The target is a coil containing protein from unclassified Zobellviridae, with the sequence: MASPRYSKAKGREFQNQVRDAVRAHLGRSIREDDVTTAVMGESGVDIKLSPHARDLFPFSLECKRVERLSLFEAYQQSCDNHYENTIPAVVWRRNNKKTLICMSLDDFLEYIKELR

The starting design is a 90-residue minibinder: SEAEEVAREGEELIREASEIRIEVRARYRRSTSSEELREEARRELYAAAELIILLAELVYDGAPPEAVKRVMKALRRGVRVLRKLRRRLR

A model of the two together, with the target as the first chain:
Amino acid sequence: MASPRYSKAKGREFQNQVRDAVRAHLGRSIREDDVTTAVMGESGVDIKLSPHARDLFPFSLECKRVERLSLFEAYQQSCDNHYENTIPAVVWRRNNKKTLICMSLDDFLEYIKELR
Amino acid sequence: SEAEEVAREGEELIREASEIRIEVRARYRRSTSSEELREEARRELYAAAELIILLAELVYDGAPPEAVKRVMKALRRGVRVLRKLRRRLR
Repeated sequence: MASPRYSKAKGREFQNQVRDAVRAHLGRSIREDDVTTAVMGESGVDIKLSPHARDLFPFSLECKRVERLSLFEAYQQSCDNHYENTIPAVVWRRNNKKTLICMSLDDFLEYIKELR
Repeated sequence: SEAEEVAREGEELIREASEIRIEVRARYRRSTSSEELREEARRELYAAAELIILLAELVYDGAPPEAVKRVMKALRRGVRVLRKLRRRLR
């Protein structure tokens, strides 16, 4: 079993990786302070978004860096923390696997259909 | 300086425009309004997004105040239209 300090460090590292991926996706239209990670002990979303960033990337992300995931519990956390008018989603990473994103099917279909 | 003041005004407008776009998009998704009003909302949401992206790139790249002001003027018109659509979309 990994130590609490090791698991906590991996979680923060993954949050920073997700932050960096979102920043890279949004490119020149944003600055670094538009997309940040939550500070230690801060409640709310794992990836903090300015109004400008939320408009371009309307997702409230719960980041999980674990080998086994309680998916619906993590999804509920994303719902509990999400910004109004954003899509709650879970971003999950395991060792040596692609990073996955999970959201409700209805939210995904609505996002794809109406405003892409 | 004028450049710094215009940049701060540009950032404020970006925030305002982003917020109204978020609200109008949410109402559009739930709207039972006519197809004509829905199509107008889609067009105006898209146009505003393009102007927000352009304005952000100009402001963050330190573009001349004149260029920033021209895009701000266009975006302000878009914001007024979006605020009207917010009320009309039910």

The site centres on two stretches of the target: a loop from Arg28 to Arg31, positively charged at both ends, and a helical segment from Pro51 to Leu56 that presents the acidic Asp55. Target Asn85, Glu110 and Glu114 extend this surface, which the binder meets with the first two of its three helices.

All structures and effects described here are computed, and binding has not been measured. Each mutant is made from, and compared with, the best design so far, called the template. Residues belong to the binder unless assigned to the target.

## Mutant 1: Ile14, Arg15, Ile53

Ile14 to Val, Arg15 to Glu and Ile53 to Phe together decrease predicted affinity sharply. The original residues rest against target His52, Pro51 and Leu56, respectively. The mutant has no reliable placement, and the effects of a shorter side chain, a reversed charge and a bulky ring cannot be separated.

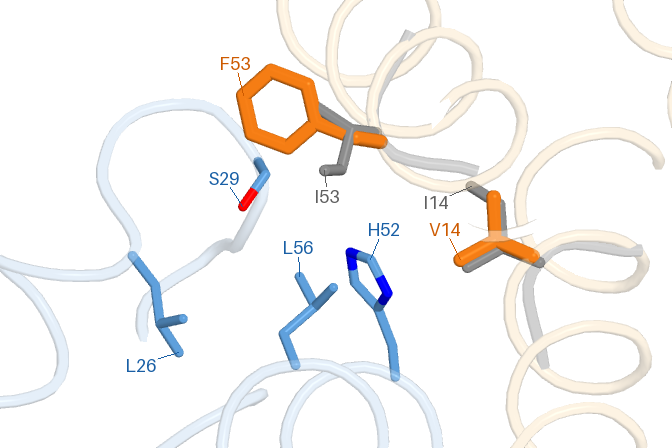
Ile53 to Phe and Ile14 to Val are overlaid on the template pose, with old side chains gray, new ones orange and target residues, including His52 and Leu56, blue. These views use one predicted model apiece and draw its polar contacts as dashes; some don't hold up in repeat predictions, and the text doesn't count them.

## Mutant 2: Tyr60

Tyr60 to Ala is predicted to be very harmful. From helix 2, the tyrosine lies across target Ser29, Ile30 and Arg31. A methyl group probably cannot cover this loop as the ring does, and the binding mode becomes uncertain.

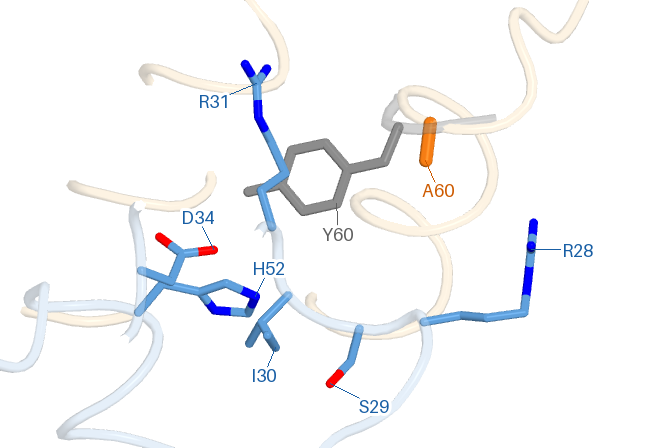
Tyr60 to Ala is shown beside target Arg28 to Arg31.

## Mutant 3: Ile22

Ile22 to Leu is predicted to diminish binding. The isoleucine, in helix 1, fits against target Arg54, Asp55 and Asn85, whereas leucine yields no dependable complex. Since the two are equal in size, side-chain shape may be responsible.

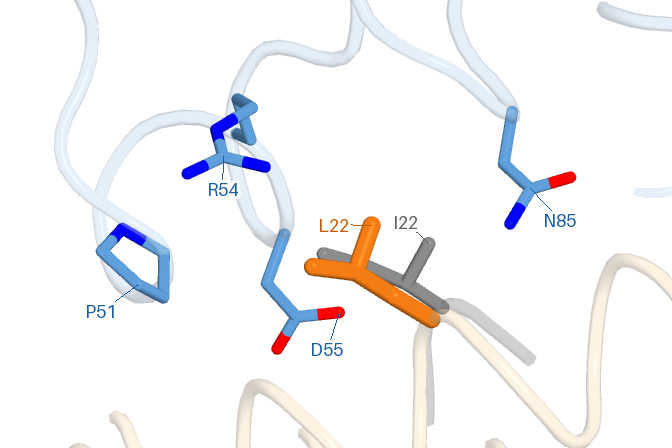
Ile22 to Leu is shown with target Arg54, Asp55 and Asn85.

## Mutant 4: Leu37, Arg76, Arg86

With Leu37 to Val in helix 2, and Arg76 to Lys and Arg86 to Leu in helix 3, predicted affinity increases. None of these positions touches the target consistently, before or after, so the contacts do not explain the gain. This mutant becomes the template.

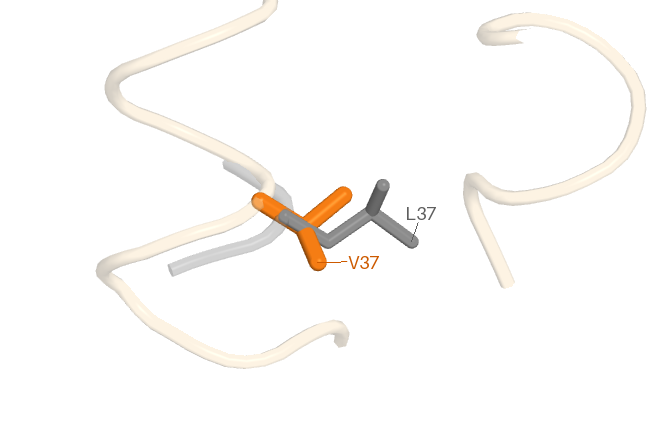
Leu37 to Val is shown with no target residue nearby.

## Mutant 5: Glu11

Glu11 to Arg decreases predicted affinity. The glutamate, early in helix 1, forms a salt bridge with target Arg31. The replacement brings two positive groups together, presumably turning attraction into repulsion.

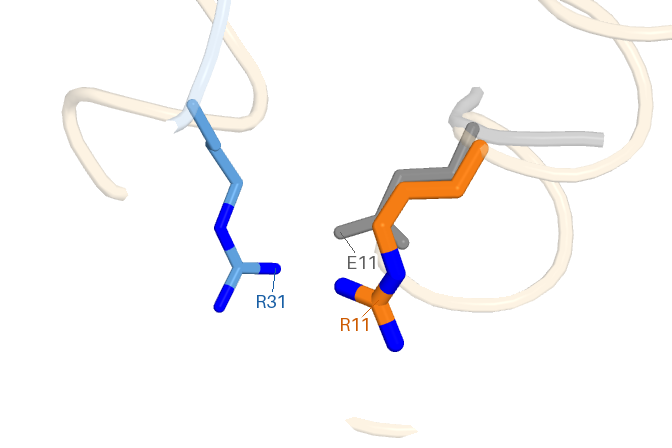
Glu11 to Arg is shown opposite target Arg31.

## Mutant 6: Ile22, Ile52, Val81

Ile22 to Gln, Ile52 to Val and Val81 to Glu are predicted to diminish binding greatly. Position 22 exchanges its packing against target Arg54 and Asp55 for a hydrogen bond to the backbone of target Pro51, while position 52 stays peripheral. Arg29 loses target Glu110, although Glu57 gains target Ser29. Position 81 has no lasting target contact, but a charge there might disturb the packing of helix 3.

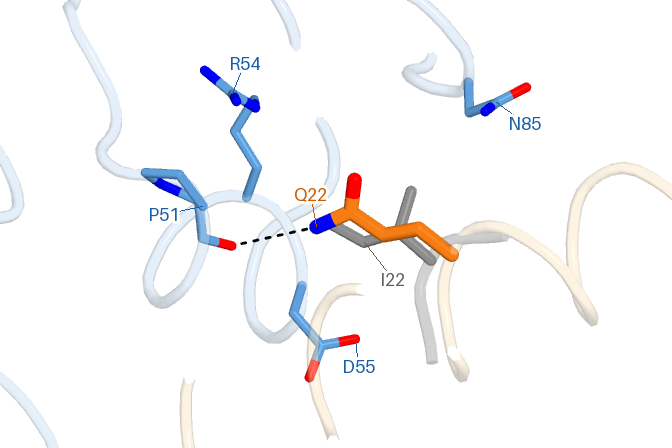
Ile22 to Gln is shown near target Pro51, Arg54 and Asp55.

## Mutant 7: Arg15, Glu19, Arg25

Arg15 to Tyr, Glu19 to Lys and Arg25 to Pro bring a large decrease in predicted affinity. In the template, the first two residues touch target Pro51, and Arg25 pairs with target Asp55 and Glu114. Proline removes that charge and tends to break helices, which may contribute to the mutant's uncertain placement.

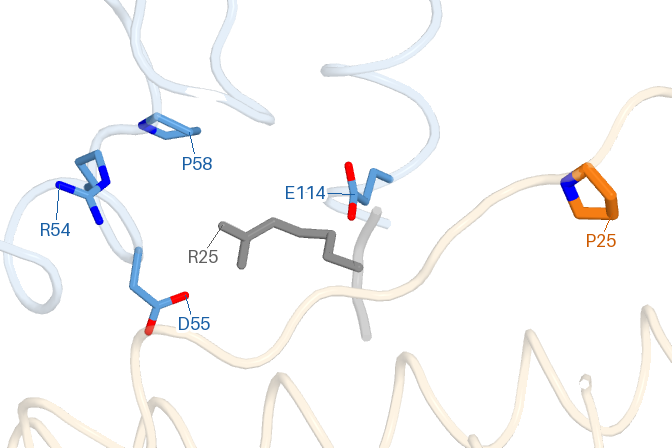
Arg25 to Pro is overlaid on the template pose near target Asp55 and Glu114.

## Mutant 8: Tyr60

Tyr60 to Arg is predicted to be harmful. The arginine leans on target Arg28 and hydrogen bonds to its backbone, and Glu57 gains contact with target Ser29. These interactions apparently fail to make up for the ring's coverage of target Ser29, Ile30 and Arg31.

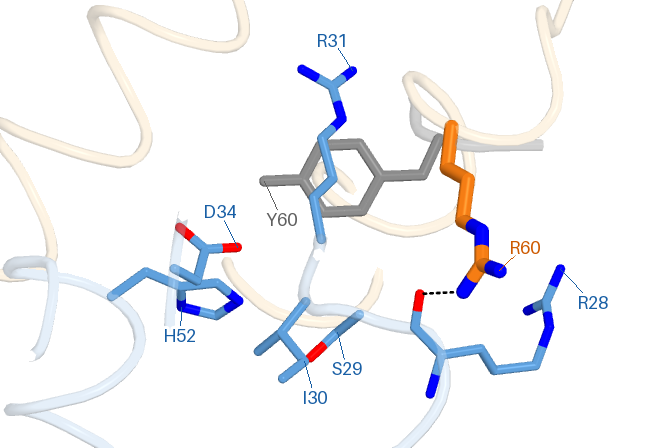
Tyr60 to Arg is shown along target Arg28 to Arg31.

## Mutant 9: Arg25, Arg30, Tyr60

When Arg25 to Lys, Arg30 to Asn and Tyr60 to Glu are combined, predicted affinity decreases. Lys25 keeps the salt bridge to target Asp55 but not to target Glu114, position 30 stays unengaged, and Glu60 pairs with target Arg28. The binder shifts, bringing Arg15 near the like-charged target Arg31 and loosening contacts with target His52, Arg54 and Asp55, probably at a net cost.

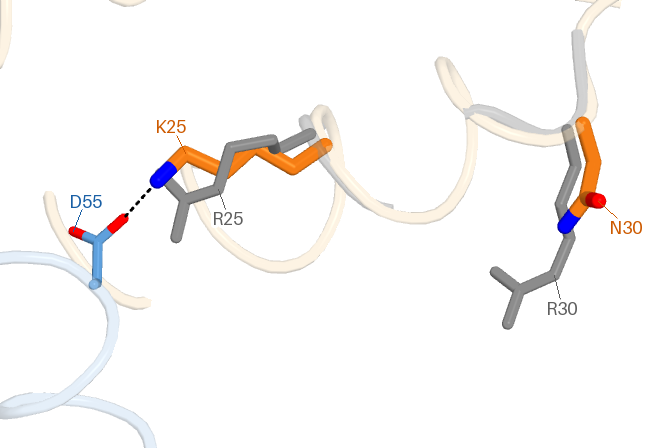
Arg25 to Lys and Arg30 to Asn are shown with target Asp55, the template overlaid on the new pose.

## Mutant 10: Ser18, Glu19, Ala26

Ser18 to Glu, Glu19 to Ala and Ala26 to Met are predicted to be severely harmful. In the template, Ser18 meets target Pro51 and Asp55, Glu19 meets target Pro51, and Ala26 meets target Asn85. No convincing complex emerges, and one possible cause is a glutamate crowded against the acidic target Asp55.

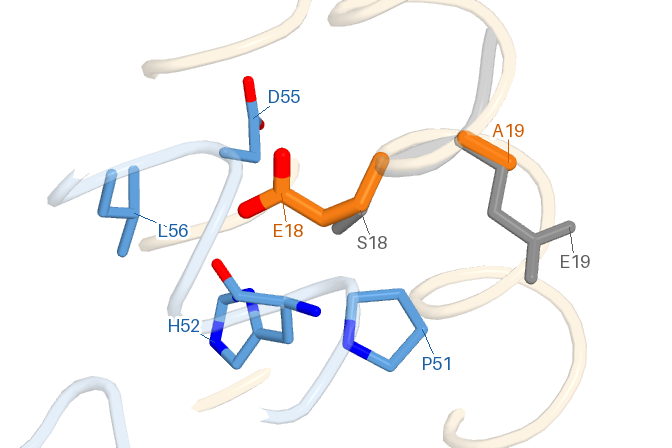
Ser18 to Glu and Glu19 to Ala are overlaid on the template pose near target Pro51 and Asp55.

## Mutant 11: Glu11, Arg21, Tyr60

With Glu11 to Arg, Arg21 to Tyr and Tyr60 to Arg, predicted affinity decreases steeply, and the binder's position is unresolved. The first and last replacements are each unfavorable alone. Removing the salt bridge from Arg21 to target Asp55 may compound them.

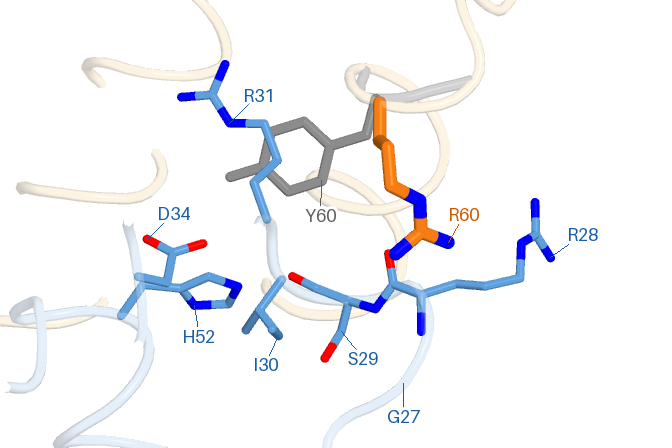
Tyr60 to Arg is overlaid on the template pose beside target Arg28 to Arg31.

## Mutant 12: Ile22, Arg30, Ala56

Ile22 to Val, Arg30 to Tyr and Ala56 to His are predicted to diminish binding markedly, leaving no trustworthy pose. Ala56 sits against target Ser29, where an imidazole ring may not fit. Valine also shortens the side chain facing target Arg54 and Asp55, while Arg30 has no stable contact to lose.

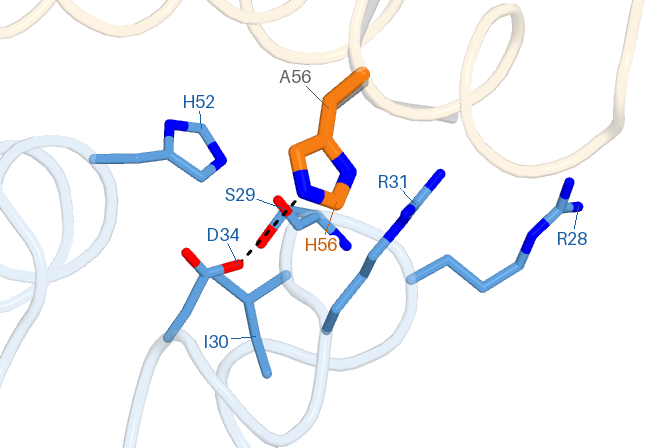
Ala56 to His is shown near target Ser29 and His52.

## Mutant 13: Ile14, Arg25, Asp61

Ile14 to His, Arg25 to Asp and Asp61 to Ser greatly decrease predicted affinity. The mutant cannot be placed reliably, and any of the three could contribute. Histidine alters a nonpolar contact with target His52, aspartate would face the acidic target Asp55 and Glu114, and serine cannot keep the salt bridge to target Arg28.

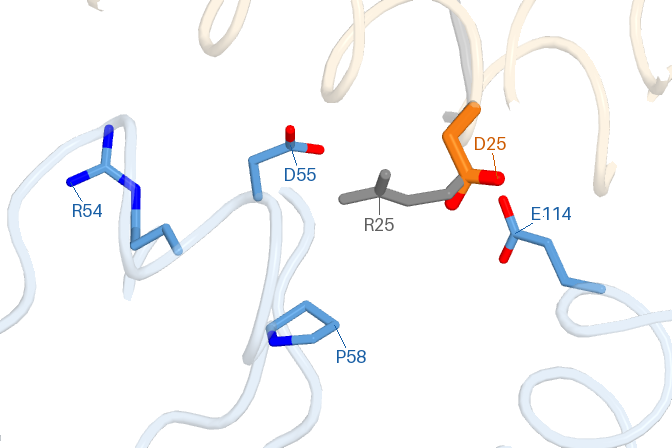
Arg25 to Asp is overlaid on the template pose near target Asp55 and Glu114.

## Mutant 14: Ala49

Ala49 to Arg is predicted to boost binding strongly. The alanine, in helix 2, makes no persistent contact, whereas arginine reaches target Leu56 and Arg116, and Arg42 now meets target Leu115. The long side chain probably helps by spanning a gap and enlarging the interface. This mutant becomes the template.

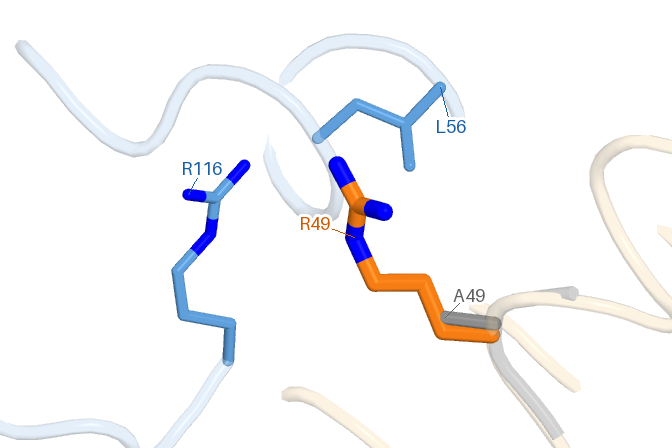
Ala49 to Arg is shown with target Leu56 and Arg116.

## Mutant 15: Glu57

Glu57 to Asp decreases predicted affinity. The glutamate lies against target Arg28 and forms a salt bridge with it, but aspartate, a methylene shorter, only grazes it. Ile53 and Ala56 also lose target Leu56 and Ser29, respectively. Reach therefore seems to matter as well as charge.

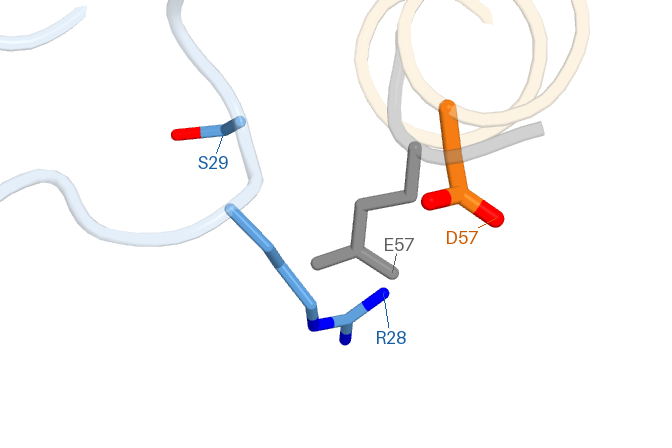
Glu57 to Asp is shown beside target Arg28 and Ser29.

## Mutant 16: Ile22, Glu50, Ile52

Ile22 to Gln, Glu50 to Gln and Ile52 to Val are predicted to be helpful, and all are kept. Gln22 and Val52 merely brush the target, and position 50 stays unengaged. Helix 1 gives up packing against target Pro51, but Ser18 and Arg21 gain hydrogen bonds to target Asp55, and Arg25 meets target Pro58. Mutant 6 shares two of these replacements, so its opposite outcome may reflect Glu81, or the absence of Arg49 or Gln50.

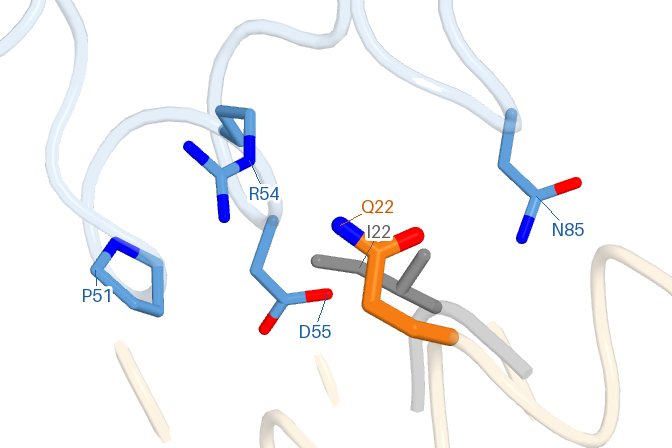
Ile22 to Gln is shown among target Pro51, Arg54, Asp55 and Asn85.

## The final design and its interface

Mutant 16, which also carries the replacements of mutants 4 and 14, is the best design, with a predicted affinity far above that of the start and a confidently modelled interface. Its sequence is: SEAEEVAREGEELIREASEIRQEVRARYRRSTSSEEVREEARRELYAARQLVILLAELVYDGAPPEAVKRVMKALKRGVRVLRKLLRRLR

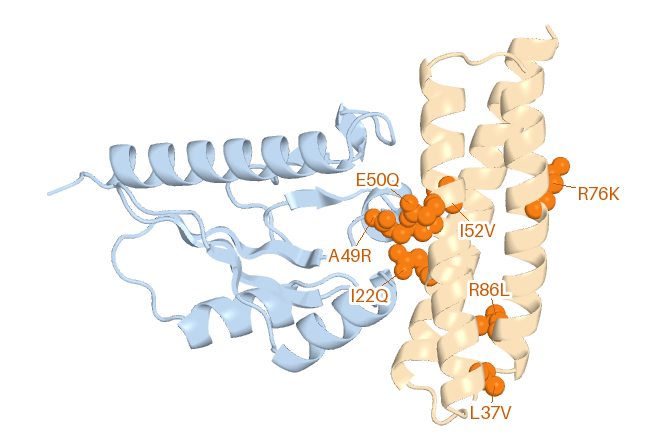
The final complex is shown with the target pale blue, the binder pale orange and side chains that differ from the start as orange spheres.

At the target's basic loop, the predictions favor an aromatic ring at binder position 60 and acidic partners for the target arginines, with the full length of glutamate at 57. Along helix 2, they favor a long side chain such as arginine at 49, reaching target Leu56. Less direct evidence, from contacts and combined replacements, supports small residues at 18 and 56, aliphatic ones at 14 and 53, an acid at 61, and arginines at 21, 25 and 29 facing target Asp55, Asp107 and Glu114.

The predictions disfavor arginine at 11, aspartate at 57, loss of the ring at 60 and leucine at 22, although glutamine can be accommodated there. Proline in helix 1, acids facing target Asp55 and a charge at 81 are also suspect, but none is tested alone.